Residue replacements in a minibinder against Ubiquitin-60S ribosomal protein L40-like

The target is Ubiquitin-60S ribosomal protein L40-like, from Percomorphaceae.

Target sequence: MPRIYQVVVHGLRGEKMIIDLCNTEEQMKSMTVLQLKKKIFQKLPEGVGSDDLRLIFGDQALDEDSTLLCKYGVQHLSTIHIVIKVPGGGFPEKGDGGMGDKDKSQSMEKLAKF

Starting binder sequence: DEELYKAAMEFLIKLLKQHREMKKSGKYKNYSRKFKKKQIKAHNKIIAELQSMLDALIAKGAPFYLRLAIKDNIEIYKKHIKRLKQ

Backbone model:
Amino acid sequence: MPRIYQVVVHGLRGEKMIIDLCNTEEQMKSMTVLQLKKKIFQKLPEGVGSDDLRLIFGDQALDEDSTLLCKYGVQHLSTIHIVIKVPGGGFPEKGDGGMGDKDKSQSMEKLAKF
Amino acid sequence: DEELYKAAMEFLIKLLKQHREMKKSGKYKNYSRKFKKKQIKAHNKIIAELQSMLDALIAKGAPFYLRLAIKDNIEIYKKHIKRLKQ
Repeated sequence: MPRIYQVVVHGLRGEKMIIDLCNTEEQMKSMTVLQLKKKIFQKLPEGVGSDDLRLIFGDQALDEDSTLLCKYGVQHLSTIHIVIKVPGGGFPEKGDGGMGDKDKSQSMEKLAKF
Repeated sequence: DEELYKAAMEFLIKLLKQHREMKKSGKYKNYSRKFKKKQIKAHNKIIAELQSMLDALIAKGAPFYLRLAIKDNIEIYKKHIKRLKQ
């Protein structure tokens, strides 16, 4: 039994990051997709929101935030791939303008290098 | 086929860079009918290339995460075309 449960997160170009999840099997069994996303988000460039990411485990997209990781079969040292959504063809959604748009675009470029 | 997978990932990164250039230029704020038509044409060309990549990735048995990344971008560009036509 590992003393710390971890996952390996791969960026768009295959860059690896190890994310610490929890310290006990009971904690691991109760961990949700949302909690995983929050832990990954803490390690990402500032300005990247959780709705800009899609997490992939094997042949499964982890889209249901309230679902337990164990239901997807995620366990110690599982590999998670990050997929970034390119903002639609250079035309931001209405309401995406201003400073937030610039930060979001810069964060996406930094995340693509991850 | 790792070279195909690399090419697909690099194309997505290229699209991100094009988005950043469009944002910096401010051209996306031009709502003229001529500009919108030009952008719709460009978006359709990108969708066609993305679809060609997706077909090749499926044929090669590429990993799900890569096939999904391409498919997601096809849908994003289609959605933006709908907004340009409004």

All structures and outcomes described here are computed predictions, plausible but unverified by measurement.

In the first step, the F35Y, F64L, N73M variant underperforms the starting sequence in predicted binding. Originally, binder F35 rests on target F91, binder F64 on target I56, D59 and Q60, and binder N73 on target V86. The variant cannot be placed reliably, so no single replacement can be blamed. The start remains the parent sequence, on which the next step builds.

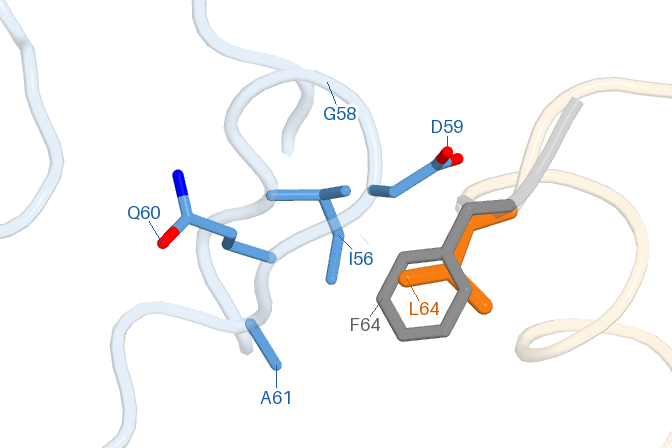
F64L, with the old side chain gray, the new one orange, and target I56, G58, D59, Q60 and A61 blue. Throughout, dashed lines are the polar contacts of just the one model drawn; the discussion ignores those that don't recur across predictions.

Predicted affinity for the L15I, H43T, N73L variant goes down. In the parent sequence, binder H43 lies against target G89, while target V86 meets binder N73 and grazes binder L15. The new binding geometry is uncertain. Both steps so far make position 73 hydrophobic, a possible shared cause, though neither isolates it.

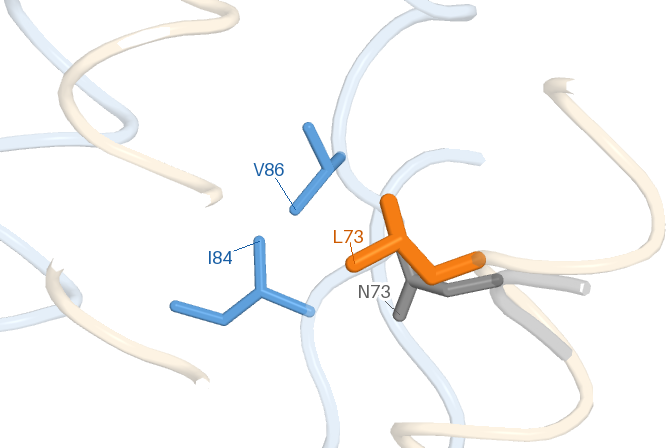
N73L near target I84 and V86, with the variant laid onto the earlier pose.

Assessed with R20D, Y65W and N73E, the binder is expected to perform like the parent sequence, which is retained. Binder D20 hydrogen-bonds to target S105, but puts a like charge near target E109, where arginine made a salt bridge. Binder W65 keeps target I56 and H81 and adds a hydrogen bond to the latter, while binder E73 still meets target V86. Gains and losses may cancel.

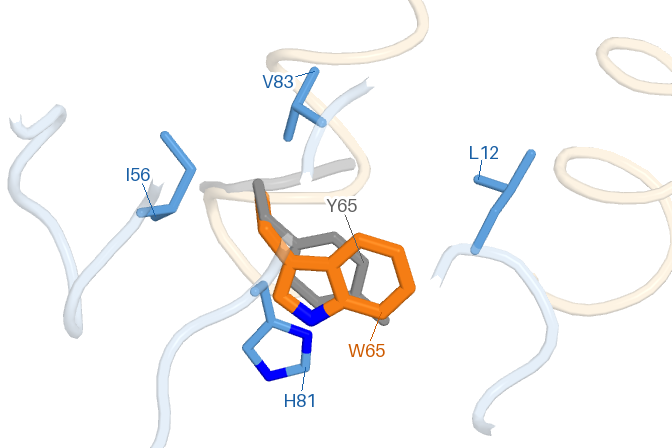
Y65W among target L12, I56, H81 and V83.

With F35Y, Y65V and L68F applied, binding is predicted to be reduced. Besides altering binder F35, a partner of target F91, this step reshapes the helix 3 pair Y65 and L68, which together cover target R54, I56 and H81. The patch may fit less well, but there is no dependable structure to confirm it.

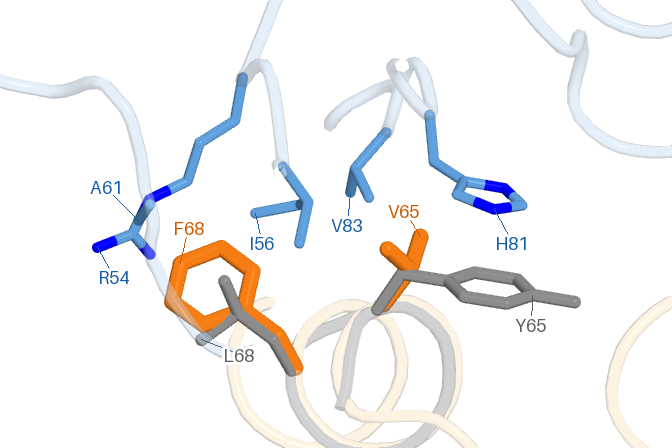
Y65V and L68F near target R54, I56 and H81, with the variant laid onto the earlier pose.

With K23V, Y77F and H80N, the modelled hold of the binder on the target tightens. Binder V23 gives up lysine's contact with target P92 and its salt bridge to target D101. Binder F77, lacking tyrosine's hydroxyl, moves from target G89 to the hydrophobic target residues V86 and F91. Binder N80 rests against target G88, where histidine hydrogen-bonded to the backbone while also touching target F91. The binder shifts, and better hydrophobic burial may contribute, but the credit belongs to the set. This variant becomes the parent sequence.

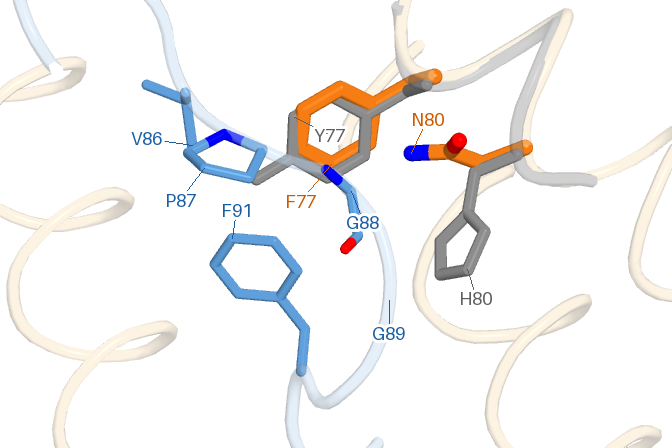
H80N and Y77F near target V86, G88, G89 and F91, with the old binder laid onto the new pose.

The A7M, M22L, D72Y variant's computed binding falls short of the parent sequence's. Binder A7 has no stable partner, but binder M22 lies along target G90, F91 and P92, and binder D72 forms a salt bridge with target R54. Tyrosine cannot supply that charge, a plausible cost, although the variant's placement is too uncertain to tell.

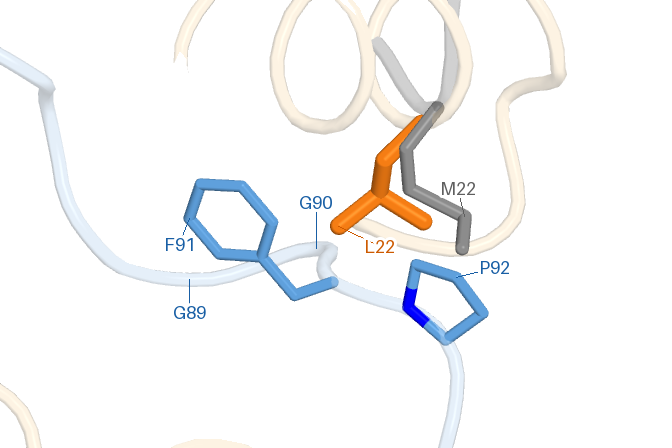
M22L beside target G89 through P92, with the variant laid onto the earlier pose.

Predicted affinity for the Q39K variant stays about the same. On helix 2, binder Q39 hydrogen-bonds to the backbone of target G90 and F91, whereas lysine only leans on F91. The binder shifts, bringing its H19 to target G90 and its Y28 to target P92, which may compensate. The parent sequence keeps glutamine.

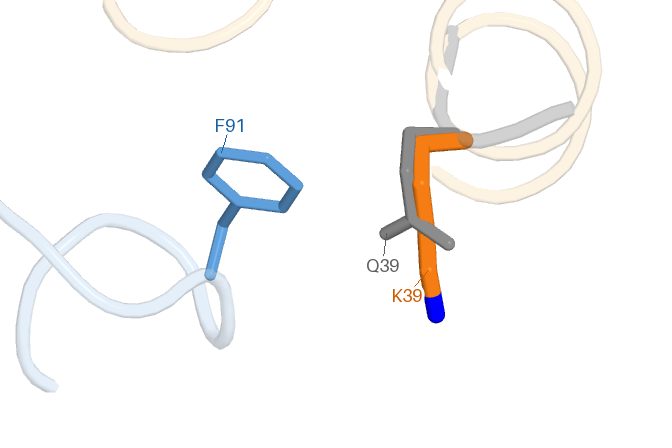
Q39K beside target F91, with the old binder laid onto the new pose.

Assessed with L68I, the binder far outperforms the parent sequence in predicted binding. Leucine at this helix 3 position only grazes target I56, while isoleucine, branched closer to the backbone, settles against it. The binder also repositions: its H19 gains target G90 and P92, and its R20 gains target S105 while losing a salt bridge to target D52. A small change of shape seems to improve the fit well beyond its own site. L68I joins the parent sequence.

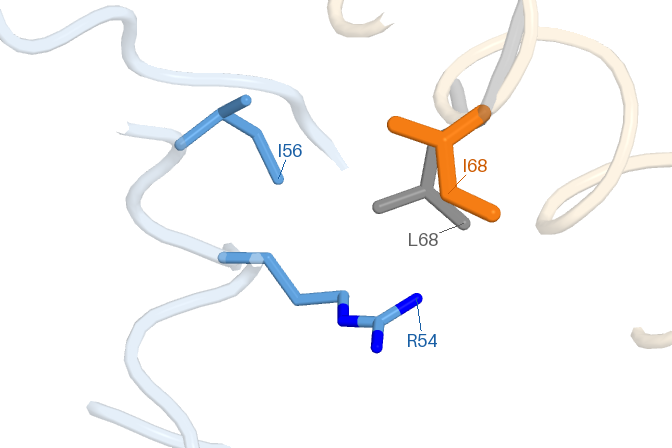
L68I beside target R54 and I56, with the old binder laid onto the new pose.

With N73I applied, binding is expected to be greatly reduced. In the current parent sequence, binder N73 touches target V86 and hydrogen-bonds to the backbone of target I84 and V86. An isoleucine side chain cannot make such bonds, which probably explains the loss, though no reliable arrangement emerges for the variant.

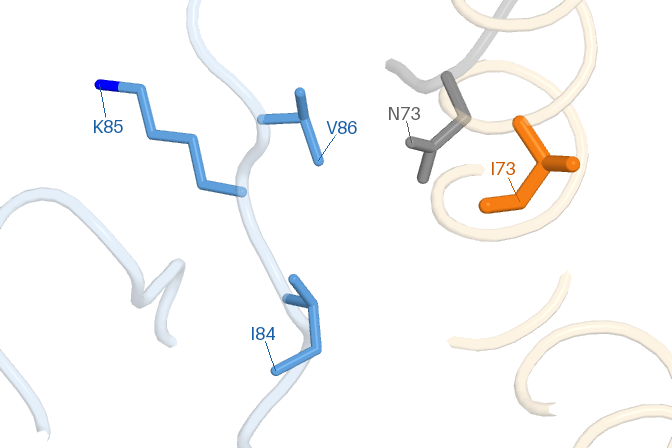
N73I beside target I84, K85 and V86.

With M9I, H19M and R83K, the binder's predicted hold loosens sharply. Binder I9 still touches target L12. Binder M19 lies against target V86 and P87 but lacks histidine's hydrogen bond to the P87 backbone. Binder K83 only brushes target G89 and E93, where arginine made a salt bridge to E93 and bonded to the target F91 backbone. The lost polar contacts are likely causes, but their effects cannot be separated.

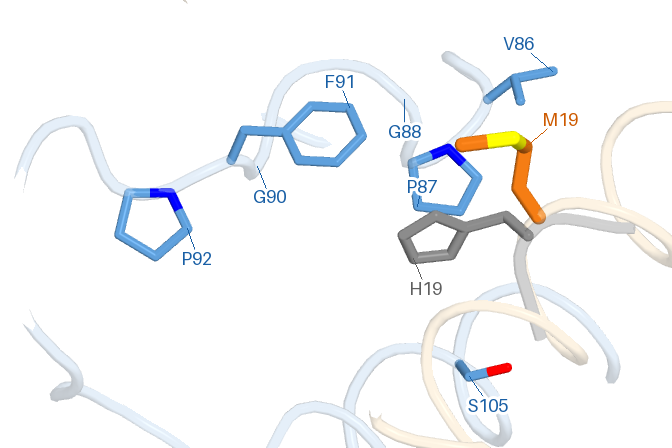
H19M among target V86, P87, G90, P92 and S105.

The F64K variant's modelled binding falls far below the parent sequence's. The ring of binder F64 spreads over target I56, G58, D59 and Q60, whereas lysine scarcely reaches G58 and D59, and the binder shifts. Although target D59 offers an opposite charge, this surface appears to prefer a broad nonpolar face.

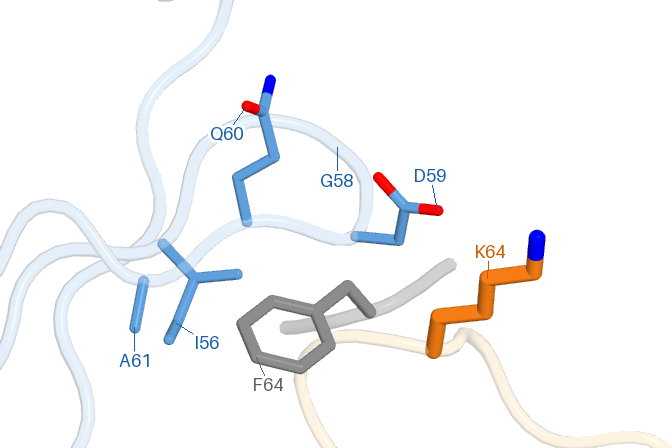
F64K beside target I56, G58, D59 and Q60.

Predicted affinity for the L12M, H19T, R83W variant goes down steeply. Binder M12 loses leucine's light touch on target I84 and V86. Binder T19 reaches only target G90, without the bond to target P87, and binder W83 has no lasting contact. Replacing binder H19 and R83 together again accompanies a large loss, suggesting that at least one of them matters.

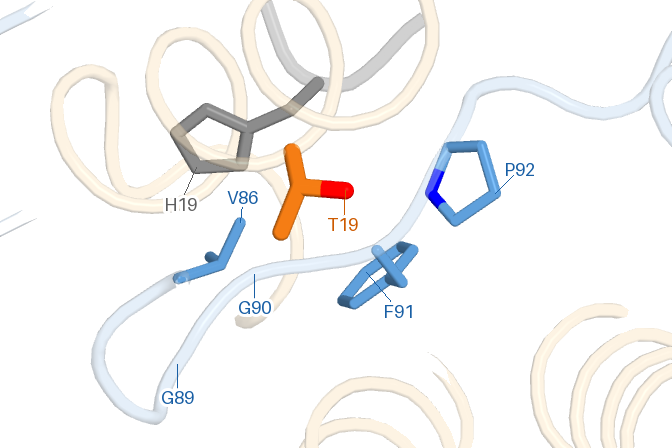
H19T near target V86, G90 and P92, with the old binder laid onto the new pose.

Assessed with N73Y, the binder is predicted to underperform the parent sequence by a wide margin. Tyrosine still meets target V86, but the hydrogen bonds to the target backbone disappear, and binder L15 and F77 lose V86. Together with N73I, this suggests a need for a compact polar group. Glutamate, tolerated earlier alongside other replacements, is also polar and smaller than tyrosine.

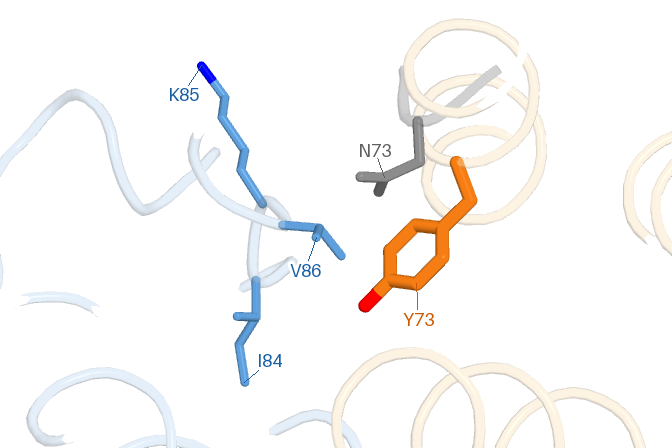
N73Y beside target I84, K85 and V86.

With L16E, M22H and I76V applied, computed binding is much reduced. Binder L16 sits among the hydrophobic target residues I84, V86 and M108. Glutamate keeps only V86 of these and pairs with target R13 as the binder shifts. Binder H22 meets target G89 and G90, and binder V76 trades target K85 for V86 and P87. Putting a charge into a hydrophobic patch may cost more than the salt bridge returns, though this step does not isolate it.

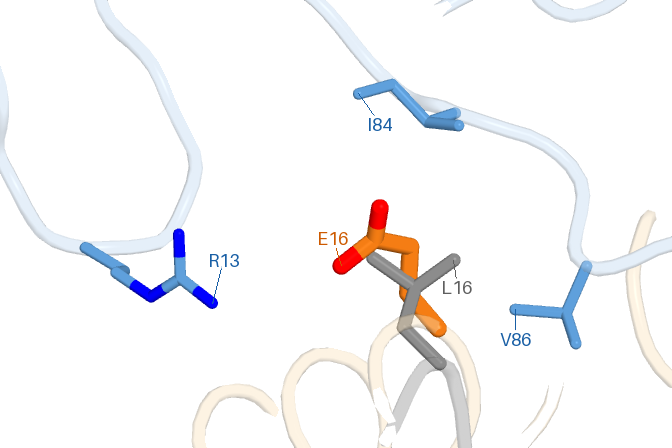
L16E near target R13, I84 and V86, with the old binder laid onto the new pose.

With Y31K, N44K and S52A, the expected hold on the target is essentially unchanged. These binder positions, in a loop and helix 2, make no persistent target contact before or after, which probably explains their tolerance. The replacements are not carried forward.

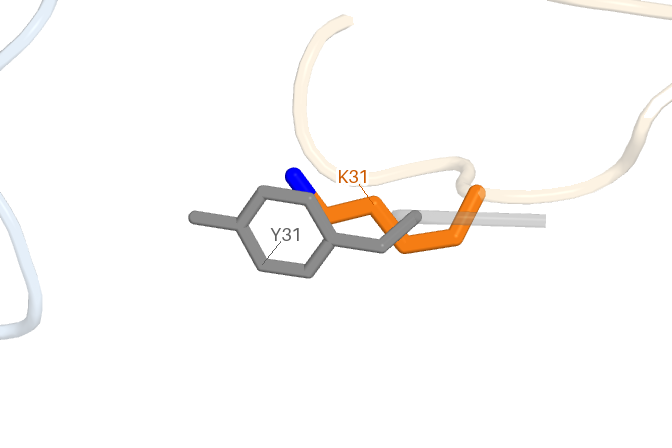
Y31K, with no target residue close enough to draw.

The Q18K, E49N, N80H variant's predicted binding parallels that of the parent sequence, which stays in place. Binder positions 18 and 49 have no steady partner either way. Binder H80 keeps asparagine's hydrogen bond to the target G88 backbone and adds contact with target F91. Either residue seems to serve, hinting that H80N was not the main source of the earlier gain.

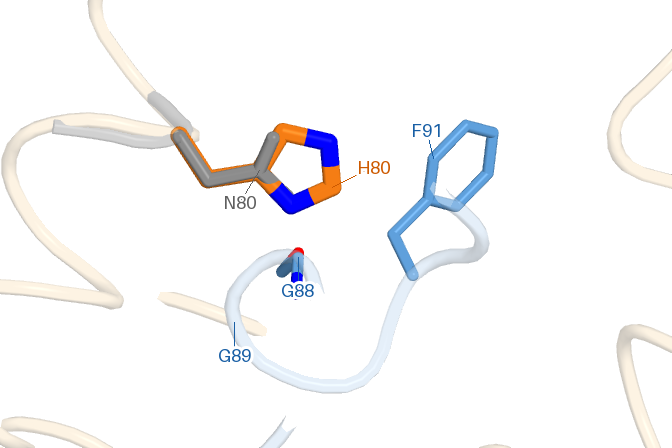
N80H beside target G88, G89 and F91.

Predicted affinity for the L12W variant drops greatly. Binder L12, on helix 1, only skims target I84 and V86, while tryptophan presses against target V86 and M108. The binder shifts, however: its E10 loses a salt bridge to target R13, and its I13 loses target R13 and A112. The bulky ring apparently gains local contact by displacing its neighbors.

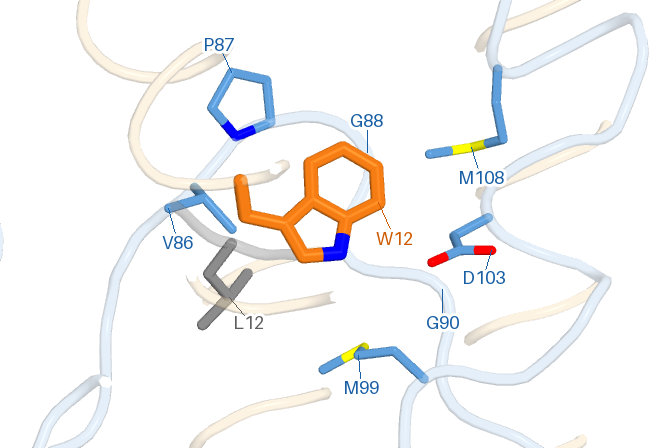
L12W near target V86, P87 and M108, with the old binder laid onto the new pose.

The best design overall carries K23V, L68I, Y77F and H80N. It is predicted to bind far better than the start, and its interface is modelled with confidence.

Final binder sequence: DEELYKAAMEFLIKLLKQHREMVKSGKYKNYSRKFKKKQIKAHNKIIAELQSMLDALIAKGAPFYLRIAIKDNIEIFKKNIKRLKQ

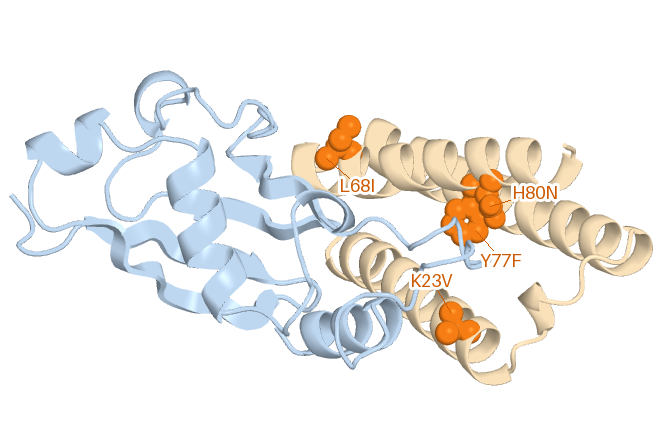
The final complex, with the target pale blue, the binder pale orange, and side chains that differ from the start as orange spheres.

The predictions favor a binder that grips this target mainly through helices 1 and 3. Around target I56, they favor a broad aromatic at binder position 64 and isoleucine at 68, with binder Y65 alongside. Binder N73 supplies a compact polar group for the backbone of target I84 and V86. Evidence from combined replacements is less direct, but supports hydrophobic binder L16 and F77 around target V86, binder H19 bonding to target P87, asparagine or histidine at binder position 80 for target G88, and salt bridges from binder D72 and R83 to target R54 and E93, respectively.

On the binder, the predictions argue against lysine at 64, hydrophobic or bulky residues at 73, and tryptophan at 12. More tentatively, they disfavor a charge at 16 and replacing H19 and R83 together.